Designing a minibinder against an Enterococcus type VII secretion effector

The target is a type VII secretion effector from Enterococcus, or possibly one domain of it.

Target sequence: MGKVDINYGQARSEISHIENQINSSLSSAKSAVSQLSSLLNESEGAFVSEIKQQFKAEEQIIIASEGFFREMCQALLSAVDTYEEQDRNISNSMDKAIS

The site is long and mostly helical. One stretch runs from I15 through I22 and L26 to L40, and another from F47 through F55, F68 and F69 to Y83. Polar residues such as S25, S28 and E58 lie among these nonpolar ones.

The starting binder has 93 residues and lays two helices along the site.

Starting sequence: MSEKDIPEIETILEIITVEVIDALKEIEEIIDKMLEFLEALSKLPDGSKDKKKIEKKIIKYFKKLKKADEKLEKNIDKAVELFKKLMEKLRDD

Structure prediction before any mutation:
């Protein structure tokens, strides 16, 4: 064919690379959250107690994001596999018609 | 002309690398500043002007953190919407 072929291997590599980038960013943010939470837990006073209460949601945001991006990256890899399989099926149908 | 790439996947990856990762980096930087302010706060006398000044900074940065959280959630919602469209296209053919 004279068409520009999709490089499915390159697409998988890009998705895997970005999964590593997002996991690294999430791990760094999670570590910063853990450090601040530890400092707040070791500290006393009315001001610190107020900040600690408001900060509780931050860890949950990071944890929810971790789960979501893991599942999304897996689904994106599955989507690439589906596109490749569809291309393979079209090519096989053309070969059978010619033979 | 050439067949197109998989545009929904490319758009989702761009949102992740440009918007989501930037929001996470901003969140981390804000938290690192709050750590610095809390450490400085622990060294100041109760009731001093300097202690109250740092407390106001911590509150200001916590407001910045909430805005960065909203940016993260908004861009996650965009990625989810595009992902739903991709899955509908793959189911249709």
């Amino acid at each position: 064919m004279g068409k520009v072929d999709i490089n499915y291997g390159q697409a998988r590599s890009e998705i895997s690379h970005i999964e590593n980038q997002i996991n690294s960013s999430l791990s760094s943010a999670k570590s910063a959250v853990s450090q601040l939470s530890s400092l707040l837990n070791e500290s006393e006073g009315a001001f610190v107690s107020e900040i600690k209460q408001q900060f509780k949601a931050e860890e949950q945001i990071i944890i929810a994001s971790e789960g979501f991006f893991r599942e999304m990256c897996q689904a994106l890899l599955s989507a690439v596999d589906t596109y490749e399989e569809q291309d393979r099926n079209i090519s096989n149908s053309m070969d059978k018609a010619i033979s | 002309m050439s067949e197109k790439d998989i545009p929904e996947i490319e758009t989702i990856l761009e949102i992740i690398t440009v918007e989501v990762i930037d929001a996470l980096k901003e969140i981390e930087e804000i938290i690192d500043k709050m750590l610095e302010f809390l450490e400085a706060l622990s060294k100041l006398p109760d009731g001093s002007k300097d202690k109250k000044k740092i407390e106001k900074k911590i509150i200001k940065y916590f407001k910045k953190l909430k805005k960065a959280d909203e940016k993260l959630e908004k861009n996650i919602d965009k990625a989810v919407e595009l992902f739903k469209k991709l899955m509908e296209k793959l189911r249709d053919d």

All structures and outcomes here come from computation, and none has been checked by experiment. Each mutant carries a substitution in the binder and is compared with the incumbent, the best design so far.

Mutant 1. E28S ranks about level with the starting design. In the first helix, the glutamate rests against target S28, whereas the serine hydrogen-bonds to the backbone of target A29. Far away, binder L86 loses contact with target Y83. A new hydrogen bond need not bring a net gain, since polar groups give up bonds to water to form it. The substitution is not kept.

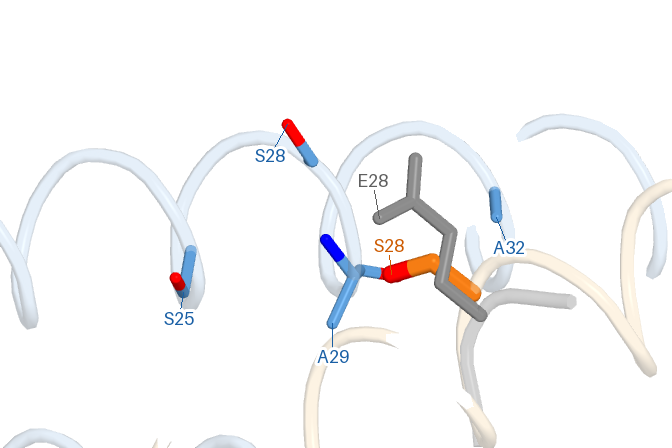
E28S near target S28 and A29, with the old side chain in gray, the new one in orange and target residues in blue. Here and below, any dashes link polar atoms that lie close in one sampled model; only those that persist from model to model count as bonds in the text.

Mutant 2. L24Q comes out far behind in the prediction and is discarded. The leucine, in the first helix, lies against target S25 and L26. With glutamine, the binder cannot be placed reliably on the target, so there are no new contacts to interpret. A likely cause is the cost of putting a polar amide where a hydrocarbon side chain was sheltered.

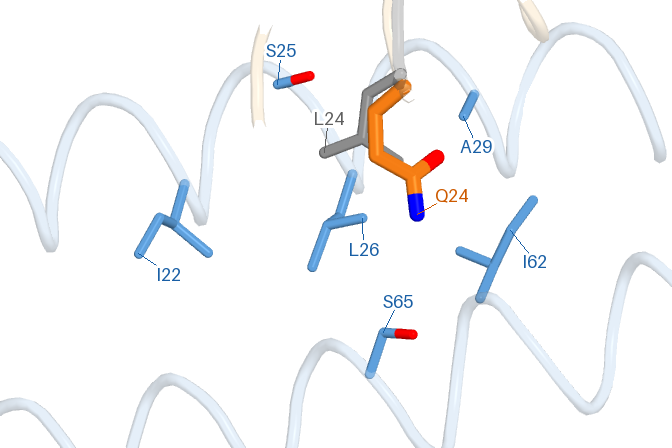
L24Q with target I22, S25, L26 and A29.

Mutant 3. L35I is expected to be a stronger binder and becomes the incumbent. The leucine, further along the first helix, meets target Q35, L36 and L39; isoleucine keeps Q35 and L36 but lets go of L39. Elsewhere, binder E10 no longer sits close to the like charge of target E14. The branched side chain may fit better, or the distant relief of repulsion may help, but the contacts do not settle the cause.

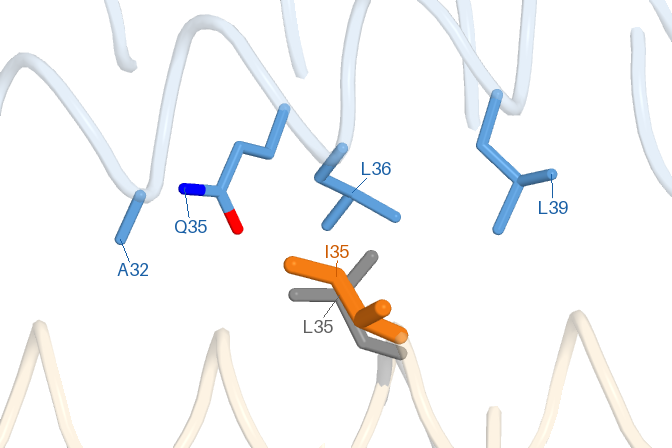
L35I with target Q35, L36 and L39.

Mutant 4. K25F makes no appreciable difference to the ranking. Neither the lysine nor the phenylalanine holds a steady contact with the target, although the position adjoins binder L24. An aromatic ring presumably offers little without a surface to cover, and the lysine stays.

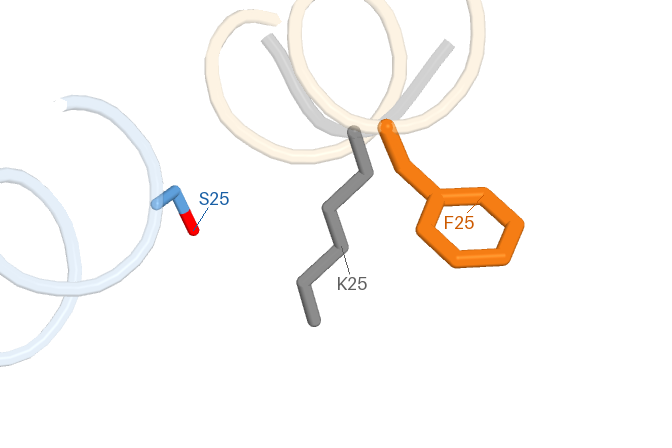
K25F with target S25.

Mutant 5. With I12M, the prediction is essentially unchanged. The isoleucine, early in the first helix, touches target L76, while the more flexible methionine finds no lasting partner. This particular contact therefore seems dispensable, though the incumbent retains it.

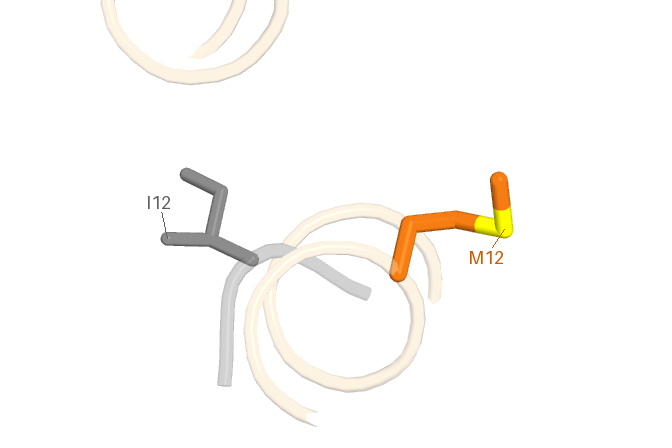
I12M, with the old binder laid onto the new pose and no target residue close enough to draw.

Mutant 6. E55M ranks lower and is dropped. Both side chains lie against target F47 from the second helix, and the mutant even adds a distant hydrogen bond between binder D5 and target Y83. Methionine would seem a natural partner for an aromatic ring, and the contacts do not account for the setback. The glutamate may help within the binder, where its lysine-rich surroundings could favor a negative charge.

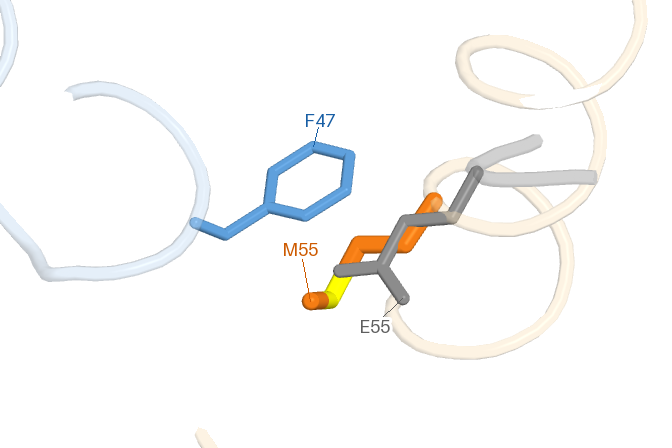
E55M with target F47.

Mutant 7. K66W finishes about even with the incumbent. The lysine, in the second helix, only grazes target Q54, and the tryptophan makes no consistent contact. As at binder position 25, a large ring beside the interface finds nothing to settle on, and it is not adopted.

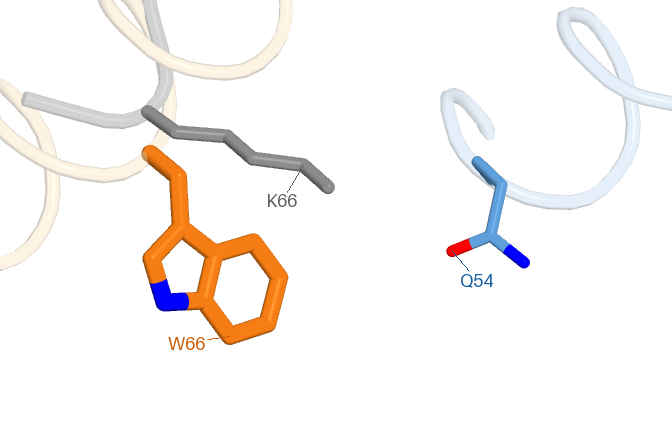
K66W with target Q54.

Mutant 8. I31A is predicted to be a weaker binder. The isoleucine reaches from the first helix to target A32, V33, L36 and F55, bridging both stretches of the site; alanine reaches only A32. Packing also shifts nearby: binder L41 leaves target F47, binder F62 replaces I58 against target I51, and binder D69 replaces L65 against target E58. Shortening the side chain probably leaves a hollow that these adjustments cannot make good, so I31 remains.

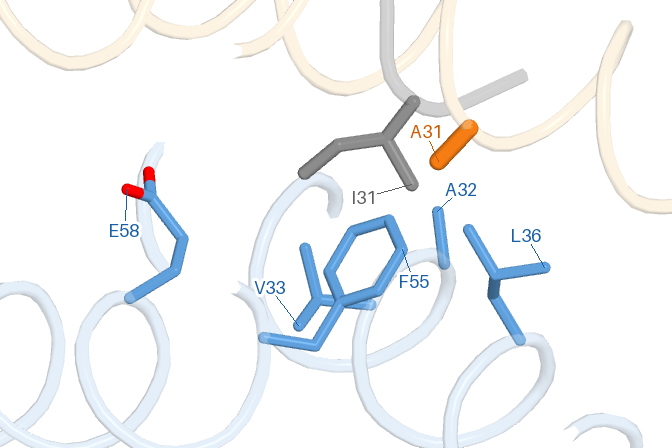
I31A with target A32, V33, L36 and F55.

Mutant 9. I16M neither gains nor loses appreciable ground. The isoleucine, in the first helix, sits among target I18, I22 and F69. Methionine preserves these contacts and extends to target M72. The patch apparently accepts either nonpolar shape without rewarding extra reach, and the incumbent stands.

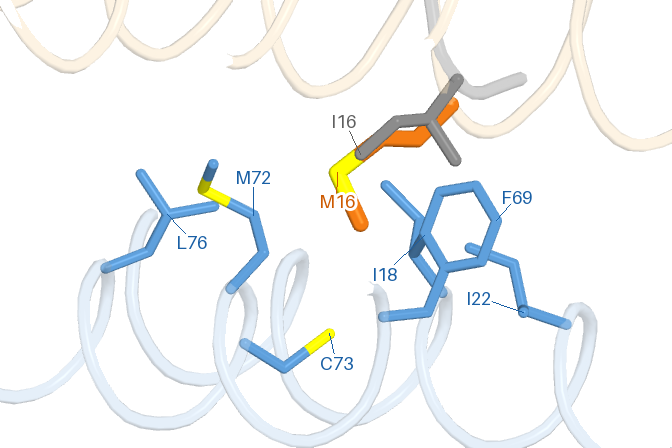
I16M with target I18, I22, F69 and M72.

Mutant 10. K4E leaves the ranking much as it was. The position lies in the binder's N-terminal loop and has no stable target contact with either charge. Binder D5 now touches target Y83, and binder I16 touches target M72, but these indirect changes bring no evident benefit. The lysine is retained.

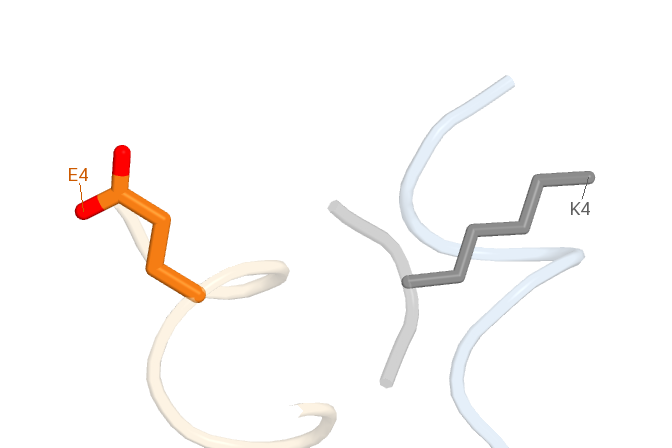
K4E, with the old binder overlaid on the new pose and no target residue within drawing range.

Mutant 11. A79I comes out far ahead in the prediction and is carried forward with L35I. The alanine, in the second helix, scarcely reaches target M72. Isoleucine fits against target F68, F69 and M72, and elsewhere binder L13 gains contact with target E14. The larger side chain most likely fills vacant space beside the aromatic rings, covering nonpolar surface that a methyl group could not. It joins binder I76 and V80, which already lie on this patch.

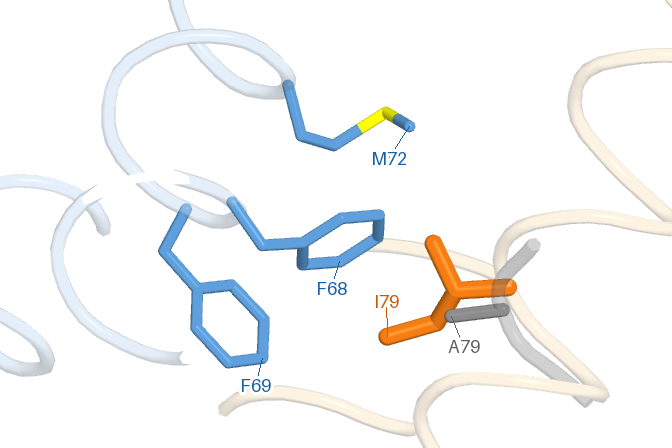
A79I with target F68, F69 and M72.

Mutant 12. D93N ranks alongside the new incumbent. At the binder's C-terminus, the aspartate brushes target Q86, whereas the asparagine lies against it and forms a hydrogen bond. A bond at a chain end, probably mobile and exposed to water, may be worth little. The substitution is set aside.

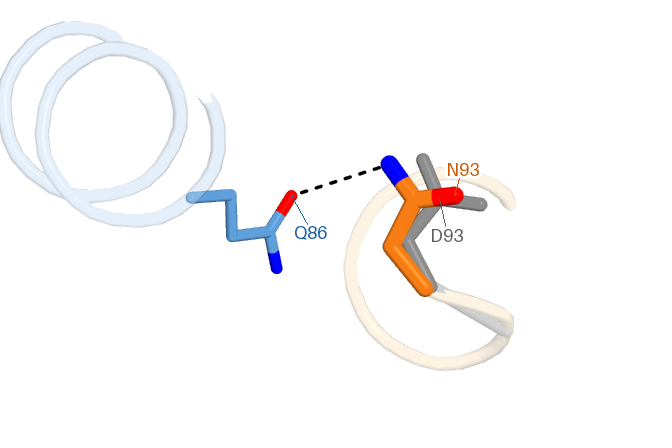
D93N with target Q86.

Mutant 13. For E28H, the predicted result is a near tie. Histidine keeps the glutamate's contact with target S28 and adds A32. Glutamate, serine and histidine all fare similarly here, suggesting a position tolerant of polar side chains of differing size and charge. E28 stays.

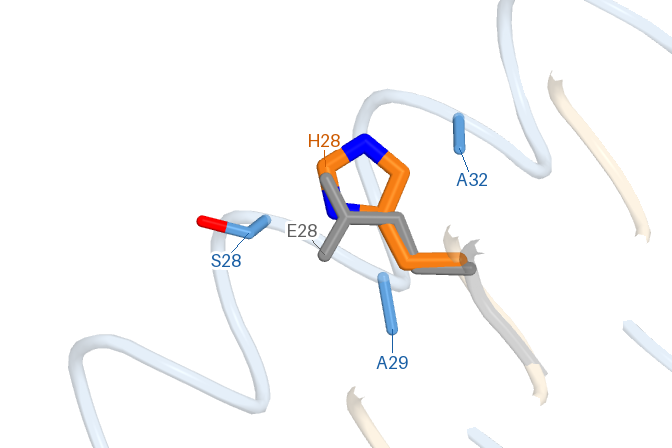
E28H with target S28, A29 and A32.

Mutant 14. L24I holds roughly the same rank and is not taken up. Like leucine, isoleucine lies against target S25 and L26, and it also reaches I22, while binder E28 picks up target A29. The contrast with L24Q suggests that nonpolar character matters more at this position than where the side chain branches.

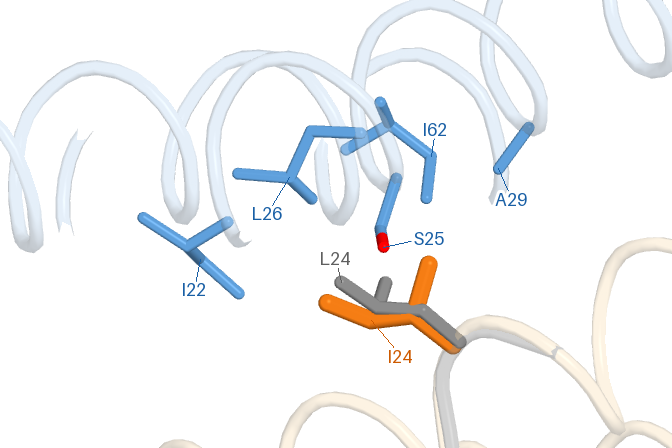
L24I with target I22, S25 and L26.

Mutant 15. D5F produces no clear change in the prediction. The aspartate, in the N-terminal loop, has no regular partner in the incumbent, while phenylalanine meets target I6, Y8 and Y83. The cost of holding a flexible end in place could offset this attractive packing, though the contacts alone cannot show that. The incumbent is unchanged.

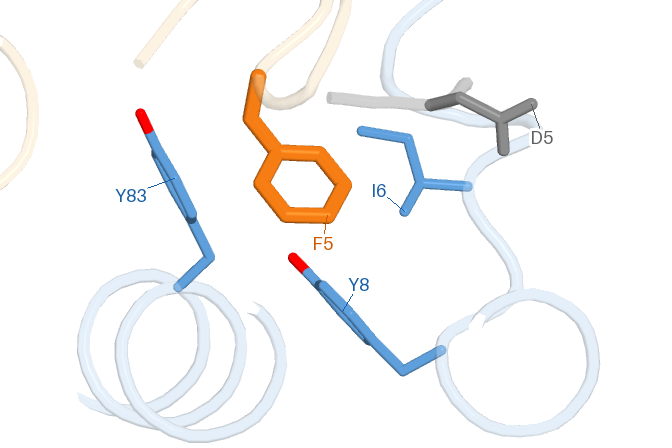
D5F with target I6, Y8 and Y83, the old binder being laid onto the new pose.

Mutant 16. E39Q is expected to bind about as well as the incumbent. Both side chains, late in the first helix, make only glancing contact with target L39. The charge seems to matter little at this margin, and the glutamate is left in place.

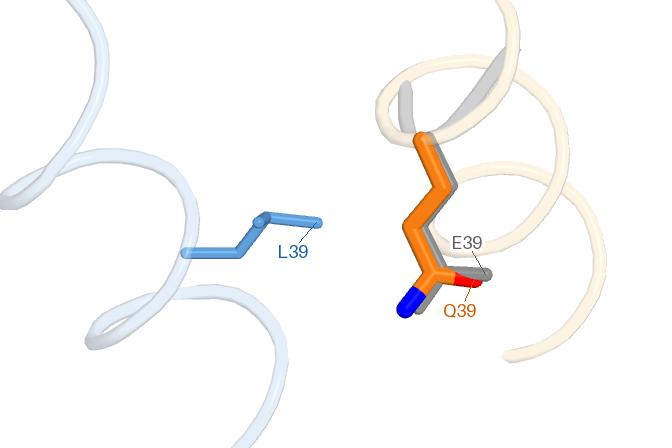
E39Q with target L39.

Mutant 17. I16R ranks far lower and is rejected. The isoleucine's packing with target I18, I22 and F69 disappears, and arginine forms no steady contact in its place. Binder I6, I12 and L13 also lose their respective contacts with target Y83, L76 and E14. Binder T17 gains target I22, but binder E14 comes near the like-charged target E14. Since methionine is tolerated here, the probable fault is a bulky charged group that the nonpolar patch cannot accommodate, which unsettles this end of the helix.

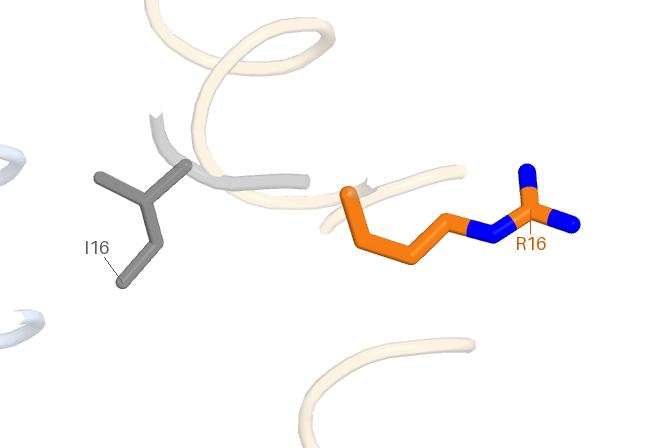
I16R, with the old binder superposed on the new pose and no target residue near enough to show.

The best design overall is mutant 11, L35I+A79I, which ranks far higher than the starting design and has a confidently predicted interface.

Final sequence: MSEKDIPEIETILEIITVEVIDALKEIEEIIDKMIEFLEALSKLPDGSKDKKKIEKKIIKYFKKLKKADEKLEKNIDKIVELFKKLMEKLRDD

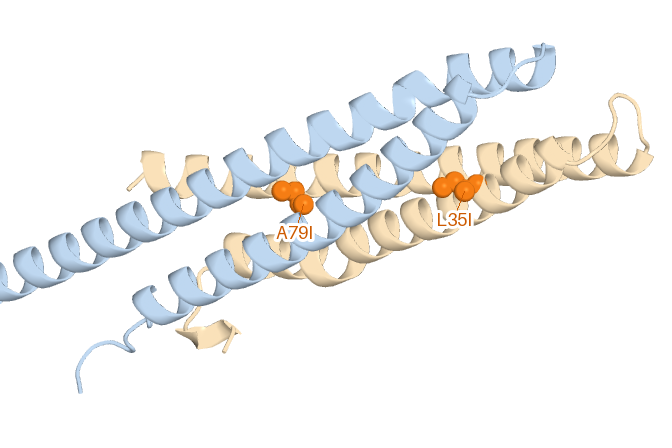
The final complex, with the target in pale blue, the binder in pale orange and the side chains changed by L35I+A79I as orange spheres.

For this target, the predictions favor continuous nonpolar packing along both binder helices. Binder position 79 does much better with isoleucine than alanine against target F68, F69 and M72. Position 31 needs enough bulk to reach target V33, L36 and F55, and position 35 prefers isoleucine to leucine beside target Q35 and L36. Position 16 accepts isoleucine or methionine against target I18, I22 and F69, and position 24 accepts leucine or isoleucine against target S25 and L26. Binder L38, I58, F62, F83 and L90 extend the modelled interface, but their preferences are untested.

The predictions disfavor charge at binder position 16, a polar amide at 24, truncation at 31 and methionine in place of E55. They give little reason to add aromatic rings or hydrogen bonds at the edges and chain ends. The change they reward most is filling out a small side chain that already faces the target's nonpolar surface.